# A nanobody against WDR55, mutation by mutation

The target was WD repeat-containing protein 55 (WDR55) from Arabidopsis thaliana.

Target sequence: MEIDLGANAFGIDFHPSTNLVAAGLIDGHLHLYRYDSDSSLVRERKVRAHKESCRAVRFIDDGQRIVTASADCSILATDVETGAQVAHLENAHEDAVNTLINVTETTIASGDDKGCVKIWDTRQRSCSHEFNAHEDYISGMTFASDSMKLVVTSGDGTLSVCNLRTSKVQSQSEFSEDELLSVVIMKNGRKVICGTQNGTLLLYSWGFFKDCSDRFVDLAPNSVDALLKLDEDRLITGCDNGIISLVGILPNRIIQPIGSHDYPIEDLALSHDKKFLGSTAHDSMLKLWNLEEILEGSNVNSGNASGAAEDSDSDNDGMDLDNDPSKSSKGSKRKTKSKANTLNATNNFFADL

Starting nanobody sequence: DVQLVESGGGLVQPGGSLRLSCAASGFTFSRYYVSWFRQAPGKEREFIGAISRTGGSTYYAVSEKGRFTISRDNSKNTLYLQMNSLRPEDTAVYYCAAQRYYFIGYPSEYDYWGQGTLVTVSS

Backbone model:
């Protein structure tokens, strides 16, 4: 199911318990959409959140509020039920704010165009930590709650690990020779996966962040602007060829296509029940993909019911990090603008994948 | 000092072909989406198409009918537009433009613009 937003969306986030999805738009608006299993996607609310582009969006407080970040350097909280502004952090950063993630029940992290990362207490509305490890835009962030560590990627080609208990940057990788655009934690916390501008996935072993331990190069030479963790063995990629793919990690392989846009993917997110994948792109479209149908329908080679069953679910449990990848997949764009009449893209890889 | 310099424009007969080039300097070309726009006299600037940072994908306006091909050579910091089967309505000033992260197709979203090269299609 899909809807034309009327302007391009930088980011999306799903409500943690209901069938709502929020989108932050280039024109500074915040949209809320209600969806159902009958392919209904209806705008429930439109709020003028910012005067400049709304670069990031996250539900907080069990979905009672939405936090938005903007190119105007501010962070705003909006009440979901009323659409009213409940908090406004002017000059939250000195530069355009590109990324938001949830850290704990009461804290969020934000990253800007110049490499600054800040941690905010949502109840006190105050900055509790600041990290300045990067020399270029923050592209992605993900949180390891067990160790209270924030993993940050940047256009400077490095990954950093920020320790929230010590308020220190604990480690930083070597330059990877390419921009890092997206990040997820997988394999029960043992692996950190980064998407790059050239289409490579870099695999880091937890605790050994100076250089990657493996590379996955089978994707097309298109930037991996979005990554989502589906389970401990599989992730979803969103690339600037408009292709959305299910990818297996260790063993590394492209499992199947999920969907596409005719333009570069901007953001990906999973619904609270993981039944839907939401995608935005440079086409002003919000698309919701029914993962249950897509993944079930693609299993047509299961005609060998006895021997074809892989024990792929042996390590799928344990970690409940289902919403972290969507923030890290924003691609940390600086600005942009609404719809164009989309050309039928010449993404021949979609036809062959 | 950032520059985008278009070249290869000129007078061409209907049905002819022309190849435009855009030479980039002063920024890291391979980190940018690069695009062609055109502006006919008295009309708004029109998106023609764009090419991804690595050259892995091309994106064309819905009105484009397959006569134009965009390519790039990151080793030479150059963007190209091959135009075939030219028609009088293709007469315009052609601009190259670059943007690092943001949405393709919208002139306000571009960081850098060339000065343009005139293409005239006339018998």
């Amino acid at each position: 199911m899909e809807i034309d937003l009327g302007a391009n969306a930088f980011g999306i986030d799903f409500h943690p318990s209901t069938n709502l999805v929020a989108a932050g738009l280039i024109d500074g608006h915040l949209h809320l959409y209600r969806y159902d299993s009958d392919s209904s996607l209806v705008r429930e609310r439109k709020v003028r959140a910012h005067k400049e582009s709304c670069r990031a969006v996250r539900f907080i407080d069990d979905g009672q509020r939405i936090v938005t970040a903007s190119a105007d350097c501010s962070i705003l909280a909006t009440d979901v039920e009323t659409g009213a502004q409940v908090a406004h952090l002017e000059n939250a950063h000195e530069d355009a704010v590109n990324t938001l993630i949830n850290v704990t029940e009461t804290t969020i992290a934000s990253g800007d165009d110049k490499g600054c990362v800040k941690i905010w207490d949502t109840r006190q509305r105050s900055c509790s930590h600041e990290f300045n490890a990067h020399e270029d835009y923050i592209s992605g962030m993900t949180f390891a709650s067990d160790s209270m560590k924030l993993v940050v990627t940047s256009g400077d080609g490095t990954l950093s690990v920020c320790n929230l208990r010590t308020s220190k940057v604990q480690s930083q990788s070597e330059f990877s020779e390419d921009e890092l655009l997206s990040v997820v934690i997988m394999k029960n916390g043992r692996k950190v996966i980064c998407g790059t501008q050239n289409g490579t996935l870099l695999l880091y072993s937890w605790g050994f962040f100076k250089d990657c331990s493996d590379r996955f190069v089978d994707l097309a030479p298109n930037s991996v602007d979005a990554l989502l963790k589906l389970d401990e063995d599989r992730l979803i990629t969103g690339c600037d060829n408009g292709i959305i793919s299910l990818v297996g990690i260790l063993p590394n392989r492209i499992i199947q296509p999920i969907g596409s846009h005719d333009y570069p993917i901007e953001d990906l997110a999973l619904s609270h029940d993981k039944k839907f994948l939401g995608s935005t792109a440079h086409d002003s479209m919000l698309k919701l993909w029914n993962l249950e149908e897509i993944l079930e329908g693609s299993n047509v080679n299961s005609g060998n019911a006895s021997g074809a069953a892989e024990d792929s679910d042996s390590d799928n449990d344990g970690m409940d990090l289902d919403n972290d990848p969507s923030k890290s997949s924003k691609g940390s764009k600086r600005k942009t603008k609404s719809k164009a009449n989309t050309l039928n893209a010449t993404n021949n890889f979609f036809a062959d994948l | 000092d950032v520059q985008l310099v278009e070249s290869g424009g000129g007078l061409v007969q209907p049905g002819g072909s022309l190849r435009l080039s855009c030479a980039a300097s002063g920024f890291t070309f391979s980190r940018y989406y690069v695009s062609w726009f055109r502006q006919a006299p008295g009309k708004e600037r029109e998106f023609i198409g764009a090419i991804s940072r690595t050259g892995g994908s091309t994106y064309y306006a819905v009105s484009e009918k397959g006569r134009f091909t965009i390519s790039r050579d990151n080793s030479k910091n150059t963007l190209y537009l091959q135009m075939n089967s030219l028609r009088p309505e293709d007469t315009a000033v052609y601009y190259c433009a670059a943007q690092r992260y943001y949405f393709i197709g919208y002139p306000s979203e571009y960081d850098y613009w060339g000065q343009g090269t005139l293409v005239t299609v006339s018998s």

The site consisted mostly of target loops, with acidic residues such as D136, E179 and D240 alongside packing surfaces at F10, I26, Y263, P264 and H282. The binder met it through its three variable loops, CDR1 to CDR3. Residues are numbered sequentially along each chain, without an antibody numbering scheme.

Every structure and outcome was computed rather than measured, with each effect reflecting how a model rated the predicted interface. Each round mutated the running best, initially the starting nanobody.

## Round 1: R to K at position 31, Y to R at 101, Y to W at 102

Binder R31 rested on target E179, Y101 on target Y137, K333 and R334, and Y102 on target F10, R55, R334 and K335. The variant came out level in the prediction and was not kept.

In a shifted pose, K31 had no steady partner, R101 approached the like-charged target R55, and W102 moved to target H282. New salt bridges elsewhere may have offset the losses.

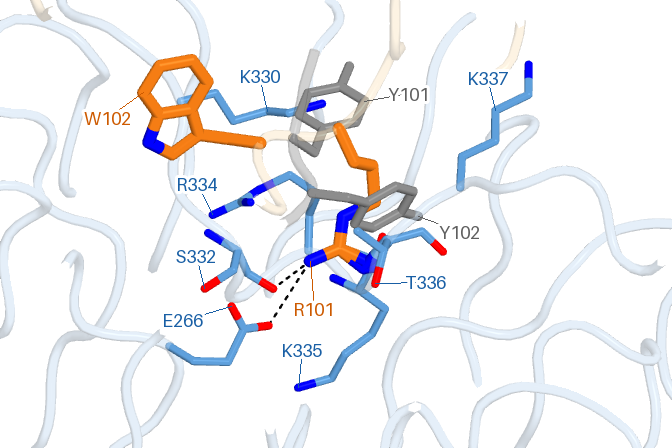
Y to R at position 101 and Y to W at 102, with old side chains gray, new ones orange, and target residues including E266, R334 and K335 blue. Each close-up shows one of several predicted models, with close polar atoms joined by dashes; the text goes by what most predictions agree on, which may be fewer bonds.

## Round 2: S to N at position 57, T to L at 58, Y to E at 101, F to L at 103, Y to Q at 106

Binder S57 hydrogen-bonded to target N222, Y101 lay against target Y137, and F103 nestled among target F10, I26, E266 and H282. T58 had no steady contact, and Y106 grazed target N8. The calculation strongly disfavored this set, and it was dropped.

The model could not place the binder reliably. Shrinking the well-surrounded F103 was one plausible cause among several.

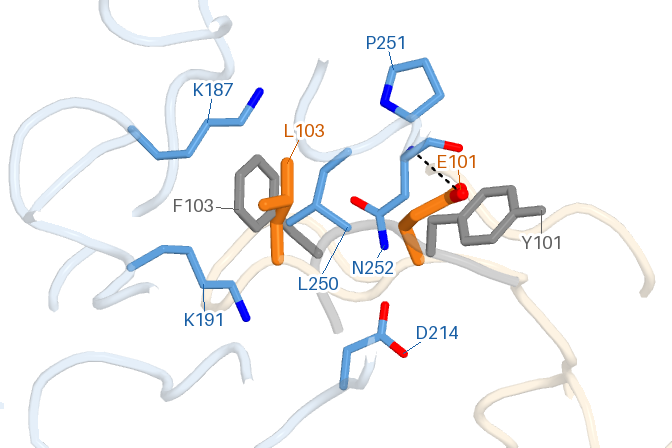
Y to E at position 101 and F to L at 103, with the old binder overlaid on the new pose near target K187, K191 and D214.

## Round 3: R to K at position 31, Y to R at 101, Y to W at 106

Binder R31 and Y101 touched target E179 and Y137 respectively, while Y106 just reached target N8. The variant fell far behind in the prediction and was discarded.

No dependable pose emerged. Because the first two mutations had been tolerated in round 1, suspicion fell on the bulky W106, though it was not tested alone.

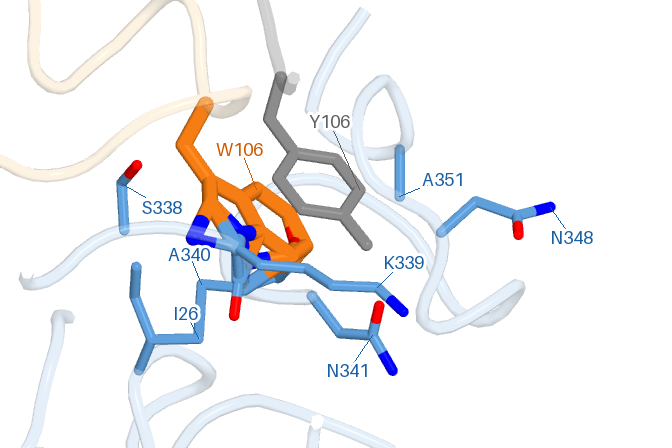
Y to W at position 106, with target I26, S338 and K339.

## Round 4: Q to Y at position 99, Y to R at 101

In CDR3, Q99 lacked a steady partner and Y101 leaned on target Y137, K333 and R334. The calculation had no clear preference, so the running best stood.

Y99 only brushed target H282. R101 retained target Y137 and formed a salt bridge with target D113, a gain perhaps cancelled by repulsion from target R55.

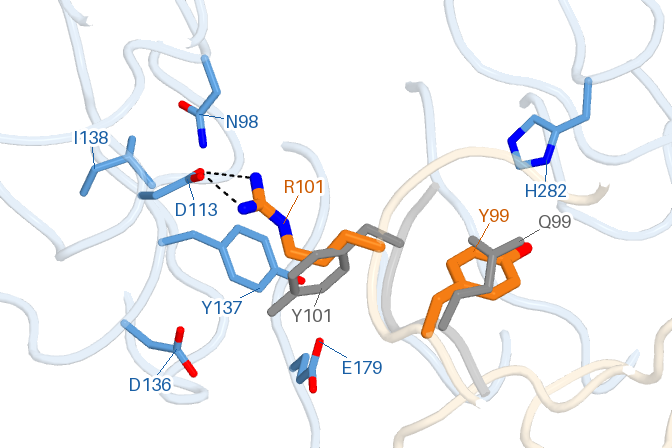
Y to R at position 101 and Q to Y at 99, with target D113, Y137 and H282.

## Round 5: R to K at position 31, Y to W at 33, Y to R at 101, I to F at 104, E to Y at 109

Binder Y33 hydrogen-bonded to target D240, and I104 sat on target Y263, P264 and H282. Binder R31, Y101 and E109 touched target E179, Y137 and I26 respectively. The combination came out ahead in the prediction and became the running best.

R101 paired with target D113, this time without crowding R55. W33 covered target D240 and P264 without the hydrogen bond, F104 and Y109 kept their predecessors' partners, and K31 made only glancing contacts. The charge pair may have helped, as may an uncharged ring against the nonpolar target I26, but no mutation could be credited individually.

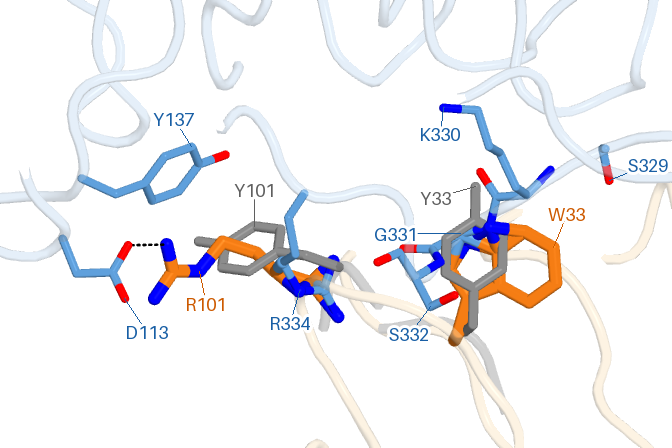
Y to R at position 101 and Y to W at 33, with target D113, Y137 and R334.

## Round 6: R to H at position 53

In CDR2, R53 lay along target Q197 and formed a salt bridge with target D240. The mutant was probably less likely to bind, by the model, and was set aside.

H53 kept the Q197 contact but lost the bridge. Shorter and mostly neutral, histidine seemed a poorer partner for an aspartate.

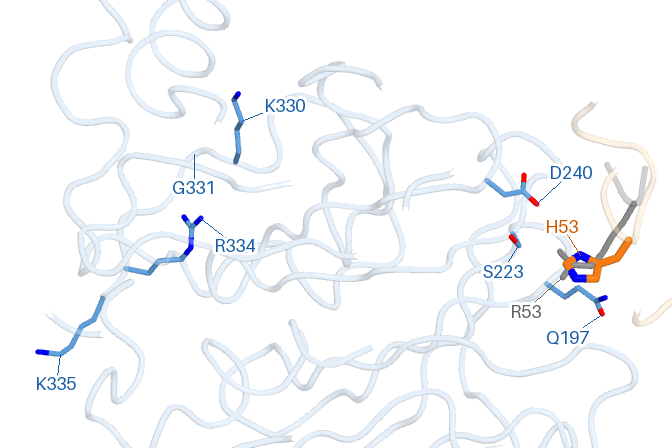
R to H at position 53, with target Q197, S223 and D240.

## Round 7: V to D at position 62, S to E at 108

Neither framework V62 nor CDR3 S108 steadily touched the target. The pair was heavily disfavored by the calculation and was not retained.

The new residues made no steady contact either, but the pose moved, and binder Y102 lost target R55 and D113. Added negative charge may have acted indirectly, though local contacts did not explain the result.

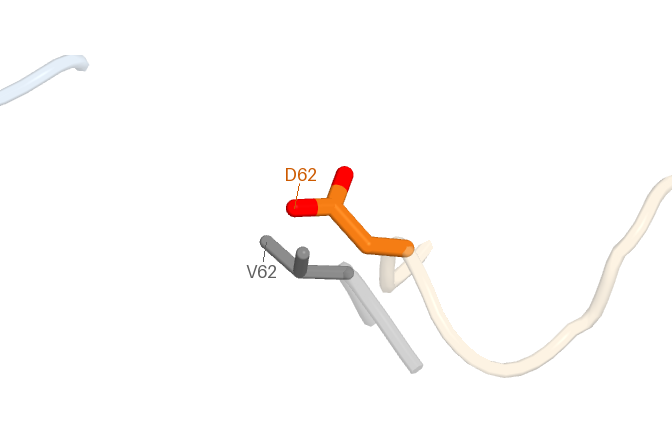
V to D at position 62, with no target residue near enough to draw.

## Round 8: T to N at position 54, F to I at 104

Binder T54 skimmed target P221, and F104 rested on target Y263, P264 and H282. The calculation favored this variant, which became the running best.

N54 hydrogen-bonded to the backbone of target P221. The restored I104 touched target Y263 and bonded through its own backbone to target H282. The smaller side chain may have let CDR3 settle better, although either mutation could have supplied the gain.

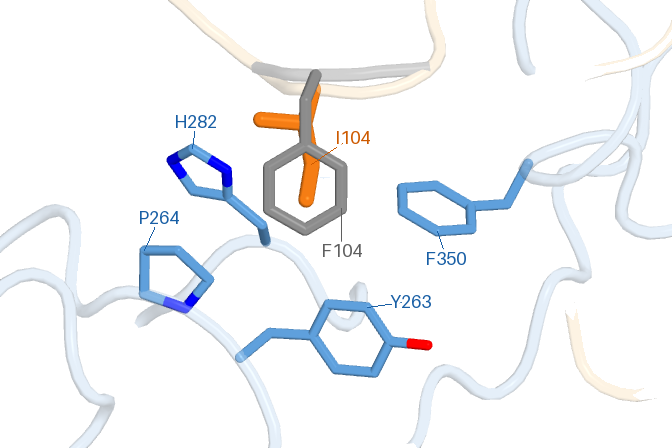
F to I at position 104, with the old binder overlaid on the new pose beside target Y263, P264 and H282.

## Round 9: N to T at position 54, V to D at 62, I to L at 104

Binder N54 bonded to target P221, I104 met target Y263 and H282, and V62 had no steady partner. The prediction was essentially unchanged, and the running best stayed.

T54 and L104 preserved both hydrogen bonds, with L104 now against target P264, while D62 reached target N344. Leucine, equal in size to isoleucine, appeared an adequate substitute.

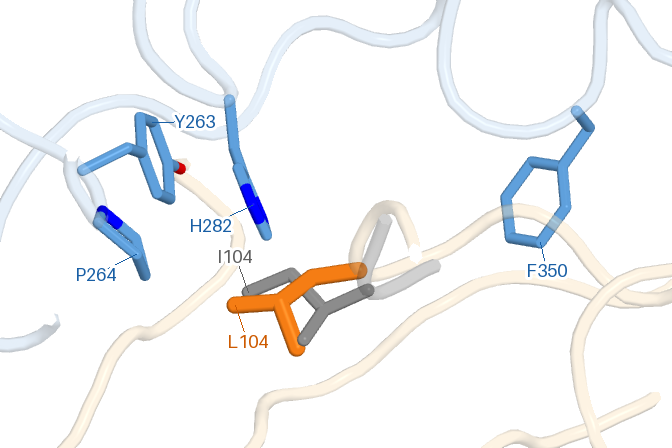
I to L at position 104, with target Y263, P264 and H282.

## Round 10: N to T at position 54, V to D at 62, S to D at 108

Of these binder residues, only N54 engaged the target, at P221. The variant finished about even in the prediction and was not adopted.

T54 kept the backbone bond, and neither aspartate found a steady partner. Negative charge at positions 62 and 108 therefore seemed insufficient to explain round 7, where glutamate's length or the different sequence background may have mattered.

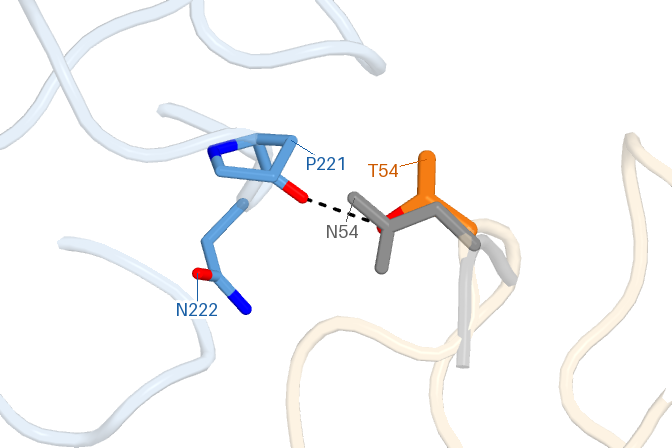
N to T at position 54, with target P221 and N222.

## Round 11: S to N at position 30, N to T at 54, G to D at 56, V to D at 62

Binder S30, G56 and V62 had no lasting contacts, while N54 bonded to target P221. This set edged slightly ahead in the prediction and became the running best.

D56 lay against target P221 and N222, and T54 both touched and bonded to P221. N30 and D62 remained unengaged, but binder K31 gained a salt bridge with target D178. That bridge or the fuller CDR2 packing could have explained the small gain.

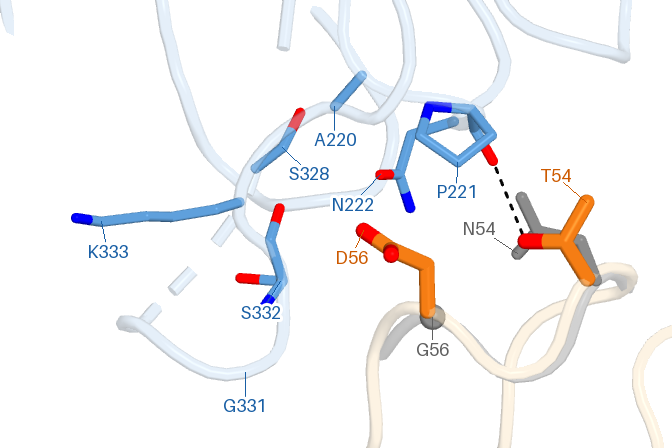
G to D at position 56 and N to T at 54, with target A220, P221 and N222.

## Round 12: K to R at position 31

In CDR1, K31 bonded to the backbone of target E177 and paired with target D178. The mutant was about as likely to bind, by the model, and lysine stayed.

R31 kept the backbone bond without the salt bridge. New contacts near the target's C terminus may have compensated, or the bridge may have mattered little.

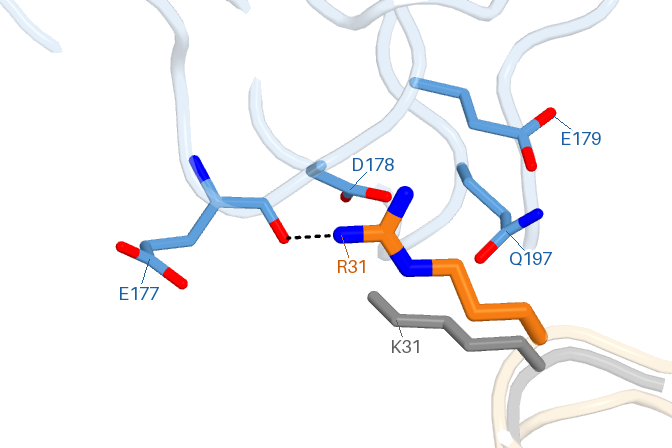
K to R at position 31, with target E177, D178 and E179.

## Round 13: F to Y at position 103, Y to Q at 106

Binder F103 sat among target N8, F10, I26, E266 and H282, and Y106 also touched I26. The variant came out far behind in the prediction and was rejected.

Y103 bonded to the backbone of target A9 but left I26, which Q106 still touched. Elsewhere, binder R100 lost target Y137. Greater polarity against this partly nonpolar patch may have been costly, although the two mutations were not separated.

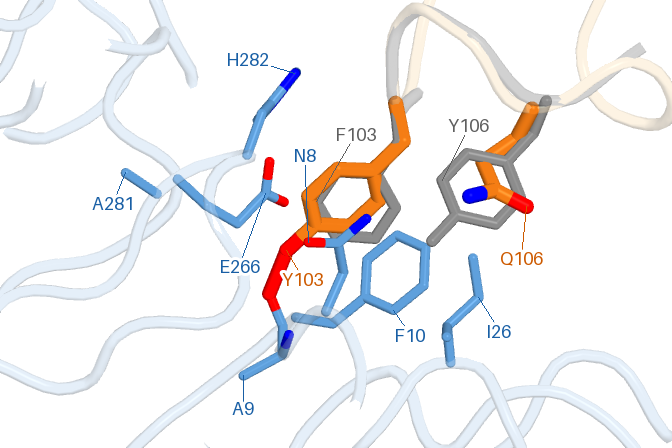
F to Y at position 103 and Y to Q at 106, with target A9, F10 and I26.

## Round 14: D to G at position 56, I to V at 104

Binder D56 rested on target P221 and N222, and I104 on target Y263 and H282. By the model, the variant was much less likely to bind, so the running best remained.

G56 scarcely reached target N222, V104 moved to target I26, and binder R53 traded target D240 for E179. Trimming both side chains may have removed the packing that held the pose.

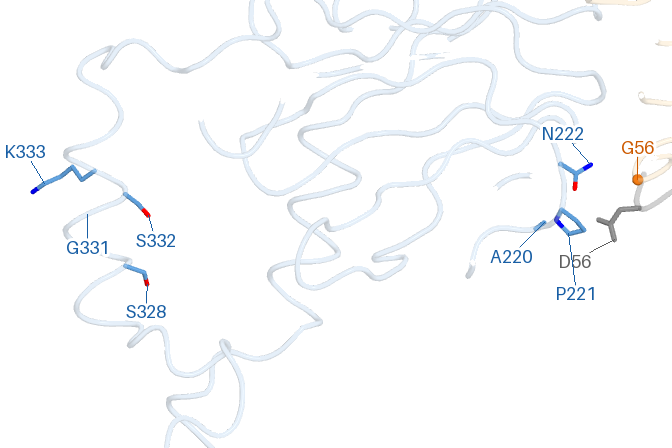
D to G at position 56, with target A220, P221 and N222.

## The final design

The round 11 design was best overall, far ahead of the start in the prediction and with a confidently modelled interface. Its retained mutations gave N30, K31, W33, D56, D62, R101 and Y109.

Final sequence: DVQLVESGGGLVQPGGSLRLSCAASGFTFNKYWVSWFRQAPGKEREFIGAISRTGDSTYYADSEKGRFTISRDNSKNTLYLQMNSLRPEDTAVYYCAAQRRYFIGYPSYYDYWGQGTLVTVSS

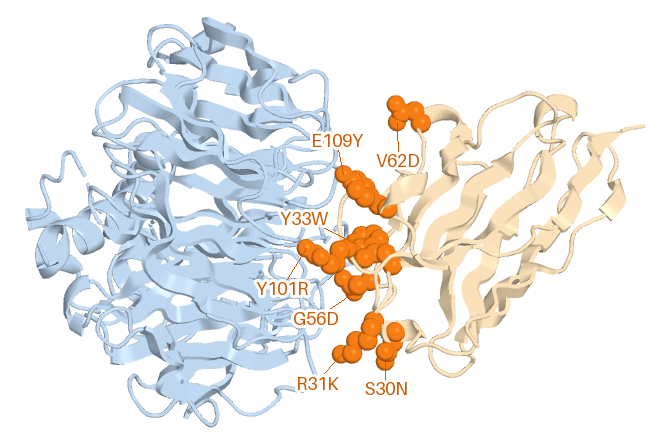
The final complex, with the target pale blue, the binder pale orange, and side chains differing from the start as orange spheres.

## What this target wants from a binder

The predictions favored binder arginines facing the target's acids: R53 at D240, R100 at D136 and E179, and R101 at D113. Position 31 accepted lysine or arginine.

They also favored broad aromatic packing, with binder W33 and Y59 near target P264, Y102 and F103 on target F10, and Y106 and Y109 on target I26. Isoleucine or leucine suited position 104. Beside target P221, threonine or asparagine served at 54, and aspartate added contact at 56.

The calculations argued against replacing binder F103 and Y106, shrinking 56 and 104 together, combining D62 with E108, and probably using histidine at 53. Most of these cautions came from combined mutations and apply most firmly to those combinations.